# Two Helices on a Phage Tail Protein: Notes on an Interface

The target is a minor tail protein from an unclassified member of the Caudoviricetes; its sequence, possibly one domain of the whole, is: MNPALAGVLSALVTGLLLYFGNRYVARQTREVGIRTVEVEQRKVDQEAFDRFIARYEADRQRQEEEMDEQRTVLENTRALLRAALKHINLLRGEMRHRDITPPPLPDSLETVPWGLLDEGDPHL

The binder is a 90-residue minibinder, and its starting sequence is: SEEDEEESEEVREELDAAEAAIEEVLEMIAEEEAEIEERERRRRLNEEDDEEDEEEEEEEERLLEEYAEDLEILIEVLEYLLQLVRILKA

Co-folded model of the target and the binder:
Amino acid sequence: MNPALAGVLSALVTGLLLYFGNRYVARQTREVGIRTVEVEQRKVDQEAFDRFIARYEADRQRQEEEMDEQRTVLENTRALLRAALKHINLLRGEMRHRDITPPPLPDSLETVPWGLLDEGDPHL
Amino acid sequence: SEEDEEESEEVREELDAAEAAIEEVLEMIAEEEAEIEERERRRRLNEEDDEEDEEEEEEEERLLEEYAEDLEILIEVLEYLLQLVRILKA
């Protein structure tokens, strides 16, 4: 096996370990801190309405940030998929160079058009 | 030659490390799938108690479903990659 190819494989799997390891650590360190804050009630209705609107907008912004984070996770996963497929092709080429017949691709992988997983430019 | 043998041993050591790393990643992905199932279960329970915007909940469900499908494909890709690594080690 070409040492350069072994190094590229090692980089791929190290990247996979770091990515999913960081997601695991993030889940383990996530804590829900709930602090009870007493709200003094006053008869100023307009200020209560303003605080309600500000809280609504903050909650909406938090929800949008969570959805953006989920989209980033999806994009990162697809980038890892593309990288892994490229490494598979490199390894299959190395096996053929060494007169080793690579195993056939699983049927599930043959039916997925990997080039079409690029969501950035679906019509080009 | 001795230099060729040392290079082959270094490649074998890297293949051993890659095999172990792929196996560990597969375990982490299984835990990620369990996390997705738990989030879907919690969302289903909260839906009964809350009148949140249905369109945003549908988009969140679509994103999680796409992620779960991508993880299943990634598992198959990594299992095939693991098979190749094991053959190259032999």

Every structure and every verdict below is a model's computed opinion of the interface, not something measured at the bench.

## The middle of helix 2

The first design makes three changes to the binder: Glu31Met, Tyr67Lys and Gln83Glu. It is computed to be unfavorable, so the parent sequence stays as it was. Tyr67, in helix 2, packs against the target's Val73, Leu74 and Thr77; Lys67 only grazes the first two. Met31 loses Glu31's light touches on target Tyr24 and Arg27, while Glu83 still rests on Pro103. A charged Lys probably suits the nonpolar Val73 and Leu74 poorly, though the three changes are not separated.

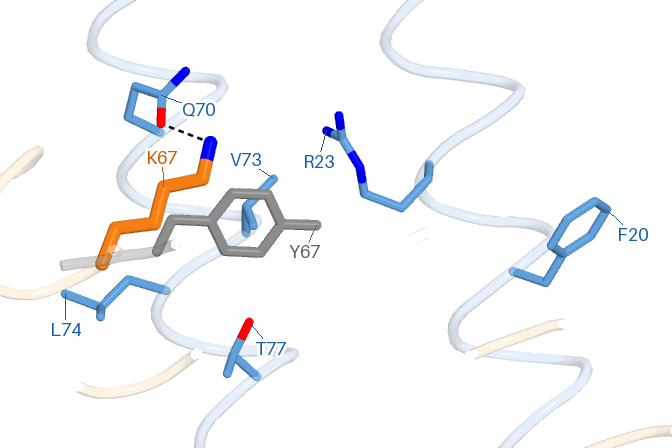
Close-up of Tyr67Lys beside the target's Val73, Leu74 and Thr77, with the old side chain gray, the new one orange and the target blue. Each close-up shows one of several predicted models, with close polar atoms joined by dashes; the text follows the consensus of the predictions, so the two can differ.

The next design carries Ile22Lys, Leu71Ile and Val77Ala. The predicted effect is strongly negative, and none of the changes is kept. In the parent sequence, Ile22 sits on target Val13, Leu71 on Phe20, and Val77 among Ala84, Leu85, Ile88 and Leu109. The model finds no placement it trusts for the new design, so its contacts cannot be read. One plausible cause is Lys22, which sets a charge against nonpolar Val13.

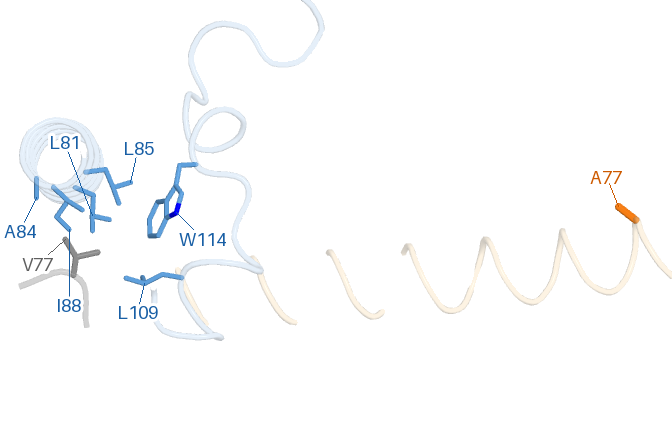
Close-up of Val77Ala, laid onto the earlier design's pose, near the target's Ala84, Leu85, Ile88 and Leu109.

## The start of helix 2, near Met67

Ile22Leu, Glu56Leu and Glu60Ile come together in the next design. It is more likely to bind, by the model, and all three changes enter the parent sequence. Leu22 keeps its place on target Val13. Glu56 only brushes Gln63, whereas Leu56 packs on Gln63, Glu64 and Met67; Ile60 keeps Met67 and adds Gln63 and Glu66. Binder Arg39 and Arg43 also gain salt bridges with target Glu66. Nonpolar side chains likely suit Met67 better than Glu does, but the design does not say which change matters most.

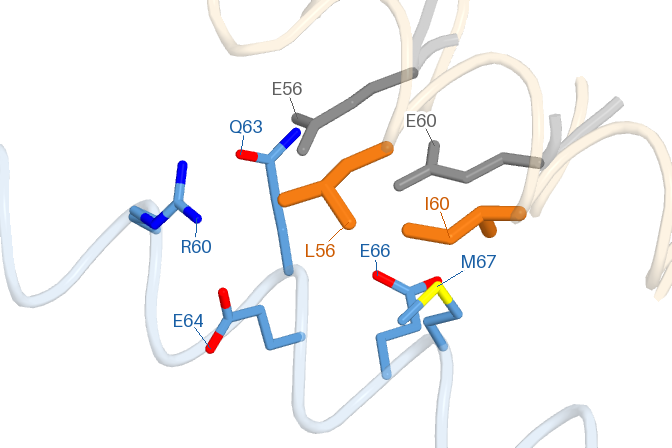
Close-up of Glu56Leu and Glu60Ile beside the target's Gln63, Glu64, Glu66 and Met67.

From this new parent sequence, a design takes Leu22Met, Tyr67Gln and Leu78Phe. It is expected neither to help nor to hurt, and the parent sequence stands. Met22 loses steady contact with target Val13. Gln67 holds Val73 and Thr77, regains Leu74 and adds a hydrogen bond to Thr77. Phe78 leaves target Leu16 and packs on Ala84 instead. Gains and losses may simply offset each other.

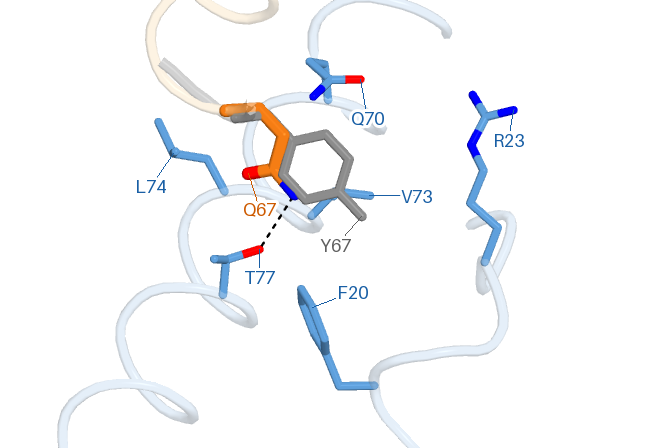
Close-up of Tyr67Gln beside the target's Val73, Leu74 and Thr77.

## The arginine edge, near Arg27

Now consider Ala17Val, Glu35Ile and Arg42Gln, made together. The predicted effect is close to zero, and the parent sequence is unchanged. Glu35, in helix 1, both packs on target Arg27 and forms a salt bridge with it; Ile35 keeps only the packing. Val17 lightly touches Ser10, and position 42 has no steady contact in either form. The lost charge pair may matter little because the binder's Glu32 also pairs with Arg27.

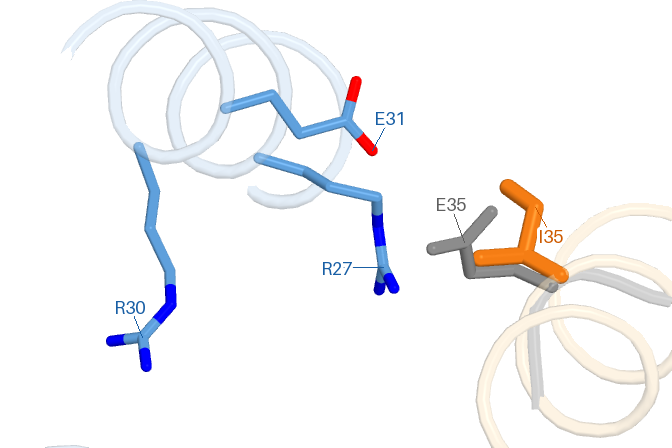
Close-up of Glu35Ile beside the target's Arg27, Arg30 and Glu31.

Another design combines Glu7Asn, Glu14Gln and Gln83Leu. By the model it is about as likely to bind as the parent sequence, which is retained. Asn7 still packs on target Pro3, and Leu83 on Pro103. Gln14 keeps Ala6 but trades a hydrogen bond to Ser10 for one to the backbone of Gly7. With these contacts so nearly preserved, a negative charge at positions 7 and 14 seems dispensable.

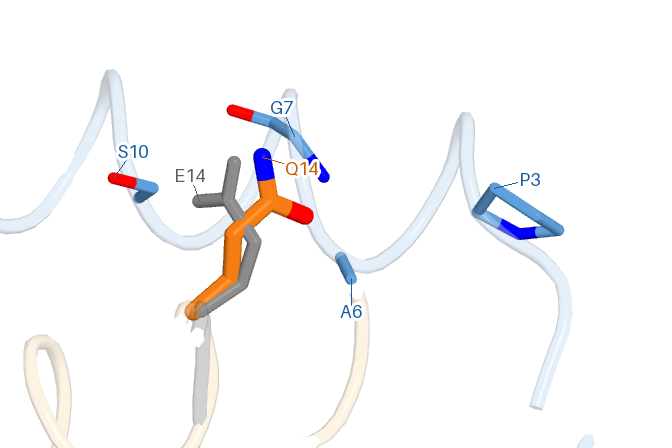
Close-up of Glu14Gln beside the target's Pro3, Ala6, Gly7 and Ser10.

Leu56Trp, Glu59Val and Glu76Ser form the next design. It is computed to be neutral, and the changes are set aside. Trp56 holds target Gln63 and Met67 but gives up Glu64. Val59 stays on Met67 without Glu59's salt bridge to Arg71, and Ser76 keeps the hydrogen bond to Ser108. Nearby, binder Asp53 exchanges a salt bridge with Arg60 for a hydrogen bond to Gln63. The surviving nonpolar contact with Met67 may be what keeps the design level.

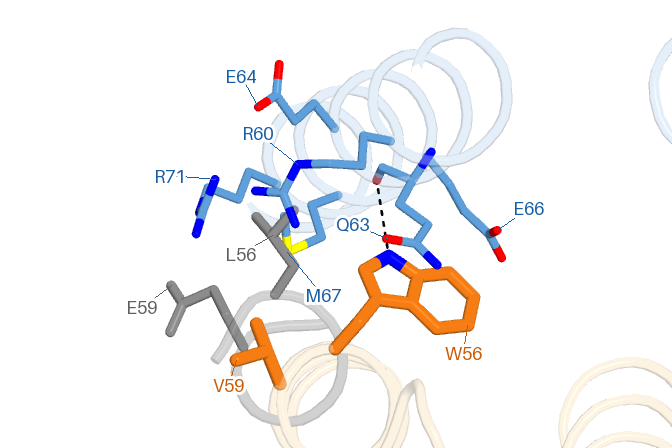
Close-up of Leu56Trp and Glu59Val beside the target's Gln63, Glu64, Met67 and Arg71.

## Tyr67 and the neighboring salt bridges

A design with Glu31Trp, Glu52Tyr and Tyr67Trp brings in three aromatic side chains. It is expected to hurt, and the parent sequence remains. Locally the contacts look richer: Trp31 packs on target Arg23 and Arg27, and Trp67 reaches Phe20, Arg23, Val73, Leu74 and Thr77, with a hydrogen bond to Thr77. Tyr52 loses Glu52's faint touches. Far away, the binder's Glu7 and Val11 leave Pro3, and Glu14 loses its bond to Ser10. Those distant losses may contribute; the local contacts do not explain the result.

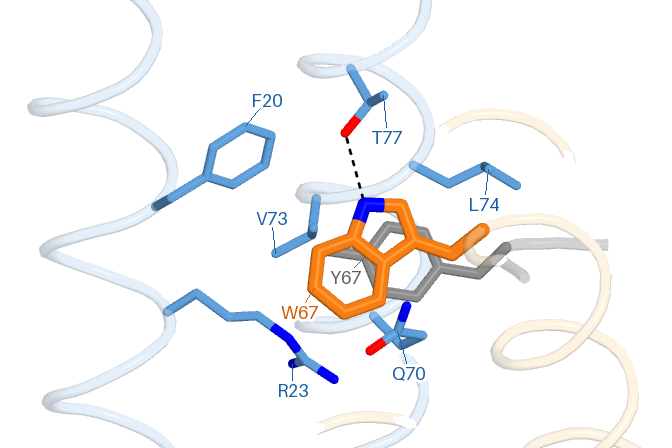
Close-up of Tyr67Trp beside the target's Phe20, Arg23, Val73, Leu74 and Thr77.

Glu14Arg, Glu35Ile and Glu66Ala follow as one design. No real difference from the parent sequence is predicted, so nothing is carried forward. Arg14 packs on target Ala6 and Gly7 but drops the hydrogen bond to Ser10. Ile35 again keeps Arg27 without the salt bridge. Ala66 still packs on target Leu74 yet no longer pairs with Arg78. The binder's Asp70 also pairs with Arg78, which may cover that loss.

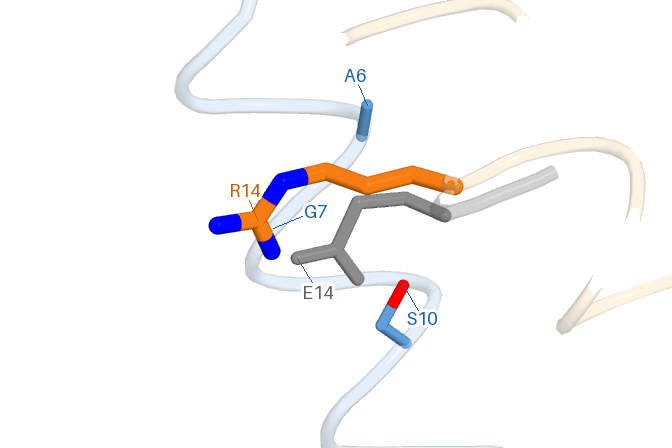
Close-up of Glu14Arg beside the target's Ala6, Gly7 and Ser10.

## The far end of helix 2, near Pro103

At this end, a design joins Leu84Ala and Ile87Trp to Glu24Asp in helix 1. It is less likely to bind, by the model, and is not kept. Leu84 packs on target Ile88, Leu91, Met95 and Pro103; Ala84 retains only Pro103. Trp87 also holds Pro103 but loses Met95, and Asp24 merely skims Leu17. The likeliest weakness is size: Ala is too small to replace Leu84's broad nonpolar contact. The other two changes could share the blame.

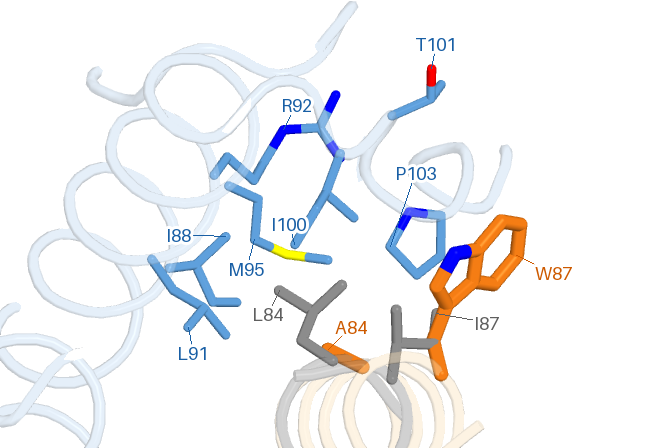
Close-up of Leu84Ala and Ile87Trp beside the target's Ile88, Leu91, Met95 and Pro103.

Next come Glu35Lys, Arg43Thr and Glu59Met. Their combined predicted effect is negligible, and the parent sequence carries on. Lys35 still packs on target Arg27 despite having the same charge. Thr43 gives up the salt bridge with Glu66, and Met59 keeps Met67 but loses the pairing with Arg71. As before, the binder's Glu32 may supply enough negative charge near Arg27.

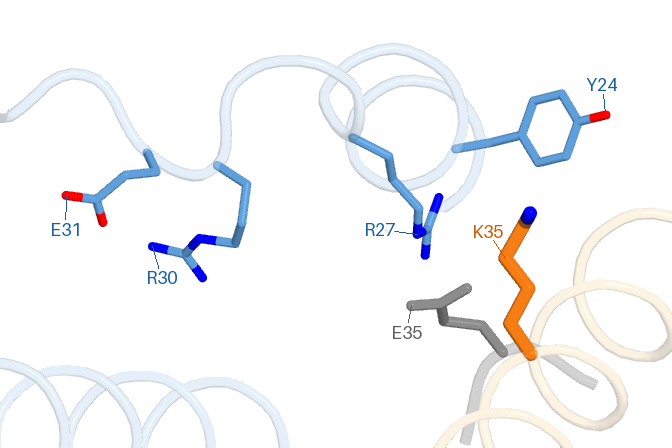
Close-up of Glu35Lys beside the target's Tyr24, Arg27, Arg30 and Glu31.

The following design has Glu24Val, Leu56Lys and Glu66Tyr. It is computed to be no better and no worse, and the parent sequence holds. Val24 stays on target Leu17. Lys56 keeps Gln63 and Met67, though it brings a positive charge close to Arg60. Tyr66 packs on Leu74 without Glu66's salt bridge to Arg78. New salt bridges from binder Asp50 and Glu52 to target Arg62 may help balance the account.

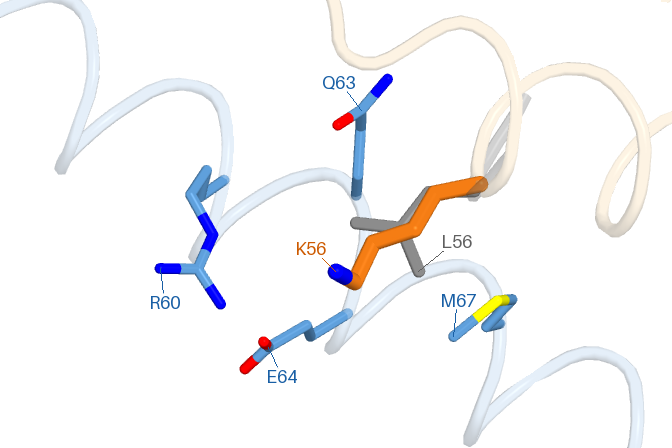
Close-up of Leu56Lys beside the target's Arg60, Gln63, Glu64 and Met67.

## Around the target's Leu109

Val25Ala, Val77Ala and Gln83Phe make up the next design. The predicted effect is positive, and all three changes join the parent sequence. Two of them shrink side chains: Ala25 barely meets target Leu16 and Leu17, and Ala77 keeps Leu109 but loses Leu81, Ala84, Leu85 and Ile88. Phe83 packs on Pro103, as Gln83 did. Meanwhile the binder's Tyr80 gains Leu109, and its Leu81 gains Ala84 and His87. These neighboring gains may outweigh the losses, but no single change can claim the credit.

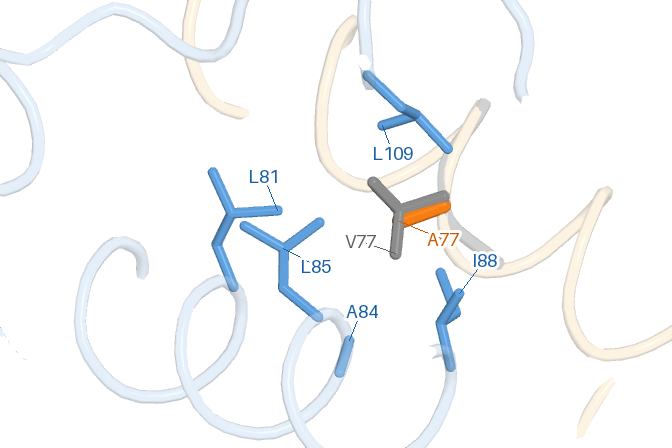
Close-up of Val77Ala beside the target's Leu81, Ala84, Leu85, Ile88 and Leu109.

With that parent sequence, Glu31Gln, Arg43Gln and Leu81Ile are combined. The design is computed to be unfavorable and is dropped. Ile81 keeps target Ala84 and Ile88, gains Leu91 and loses His87, while the binder's Tyr80 lets go of Leu109. Gln31 loses Glu31's slight touches, and position 43 makes no steady contact either way. Ile's different shape may disturb this packing, but the contacts explain the result only in part.

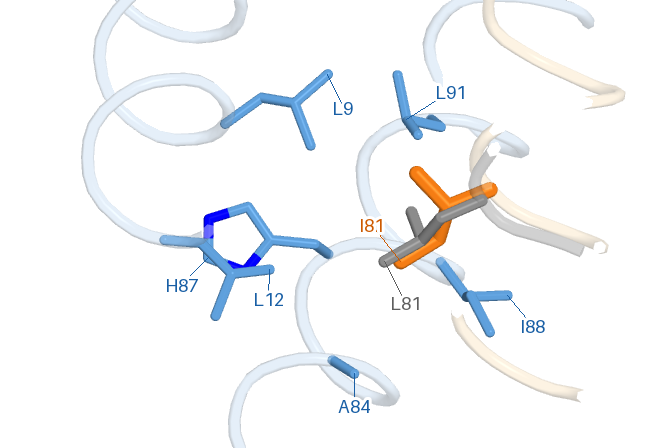
Close-up of Leu81Ile beside the target's Ala84, His87, Ile88 and Leu91.

## The charged flank, from Arg60 to Arg78

Val11Thr, Glu57Thr and Asp70Val appear together here. The design is expected to perform on a par with the parent sequence, which is kept. Thr11 swaps packing on target Met1 and Pro3 for a hydrogen bond to the backbone of Met1. Thr57 only skims Gln63, where Glu57 makes a hydrogen bond. Val70 gives up the salt bridge with Arg78 but packs on Leu74, Thr77, Arg78 and Leu116. That added nonpolar contact may compensate for the lost charge pair.

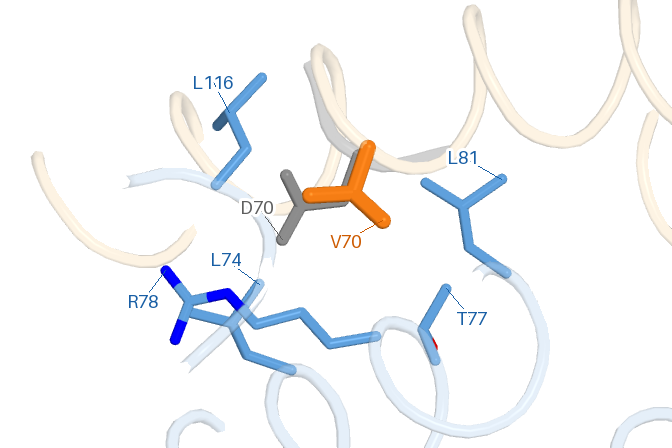
Close-up of Asp70Val beside the target's Leu74, Thr77, Arg78 and Leu116.

A design with Asp53Ser, Leu56Asp and Ala77Val comes next. It is expected to hurt, and the parent sequence survives. Asp56 forms a salt bridge with target Arg60 and still meets Met67, but loses Gln63 and Glu64. Ser53 has no steady contact. Val77 recovers Leu81, Ala84, Leu85 and Ile88, yet the binder's Tyr80 loses Leu109. A short, charged Asp is probably a poor replacement for Leu beside Met67, although Val77 may also play a part.

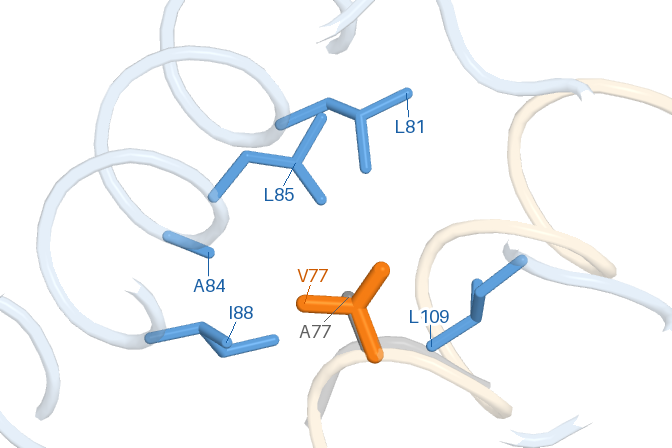
Close-up of Ala77Val beside the target's Leu81, Ala84, Leu85, Ile88 and Leu109.

## The end of the chain, near Met1 and Met95

Ala21Glu, Leu74Val and Leu88Tyr are tried as a set. The predicted effect is negative, and the parent sequence stays. Tyr88 looks generous: it holds target Met1 and Met95, adds Glu94, Arg98 and Ile100, and forms hydrogen bonds to Arg98 and the backbone of Met1. Elsewhere, Glu21 gains a hydrogen bond to Ser10 but loses Leu17, and Val74 loses Phe20. The smaller Val74 may leave nonpolar surface uncovered, a cost the new contacts do not visibly repay.

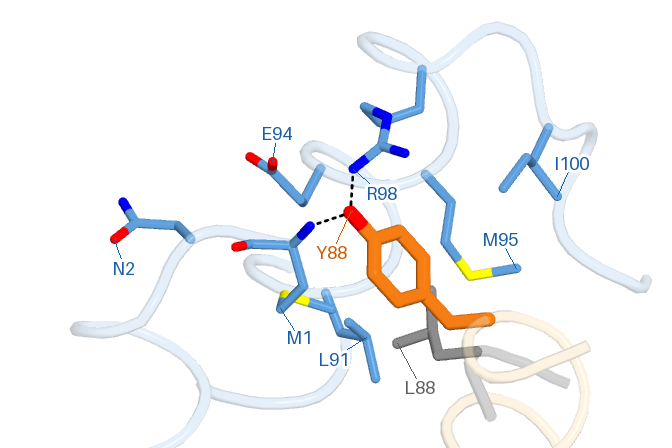
Close-up of Leu88Tyr beside the target's Met1, Glu94, Met95, Arg98 and Ile100.

## The final design

The last parent sequence is the overall best, and is predicted to be more favorable than the start. It carries Ile22Leu, Val25Ala, Glu56Leu, Glu60Ile, Val77Ala and Gln83Phe: SEEDEEESEEVREELDAAEAALEEALEMIAEEEAEIEERERRRRLNEEDDEEDEELEEEIERLLEEYAEDLEILIEALEYLLFLVRILKA

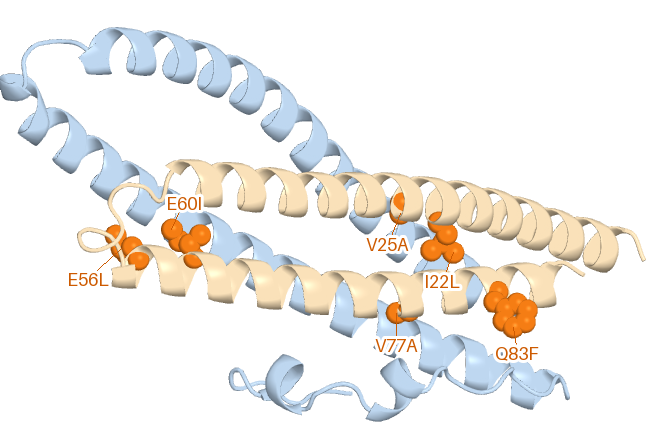
The whole final complex, with the target pale blue, the binder pale orange and the side chains that differ from the start shown as orange spheres.

## What this target wants from a binder

The predictions favor a nonpolar stripe along both binder helices. In helix 1, Leu22 faces target Val13, and Met28 and Ile29 cover Phe20. In helix 2, Leu56 and Ile60 surround Met67, Leu74 meets Phe20 and Leu81, and Leu81, Leu84, Ile87 and Leu88 continue toward Met95 and Pro103. Tyr80 adds both packing and hydrogen bonds near Arg92 and Pro103.

Position 56 accepts Leu, Trp or Lys at similar predicted strength, whereas the design with Asp there fares worse. Position 77 asks for caution: Ala belongs to the final design, but also to the one with the strongest predicted loss, so its neighbors matter. Phe83 is kept, but its own contribution is never isolated.

Negative side chains suit the target's arginines, yet single salt bridges look replaceable. Changes at Glu35, Glu59, Glu66 and Asp70 are all predicted to be roughly neutral in the combinations tried, perhaps because neighbors such as Glu32 share the work. Removing several of these charges at once is not tested at every site.

The predictions advise against a charge facing Val13, and against trimming Leu84 or reshaping Leu81 and Leu74, though each warning comes from a design with other changes. Every replacement of Glu31 also sits in an unfavorable design, for reasons its slight contacts do not explain. Finally, more contacts do not guarantee a better prediction: Trp67 and Tyr88 both add them in designs expected to be worse.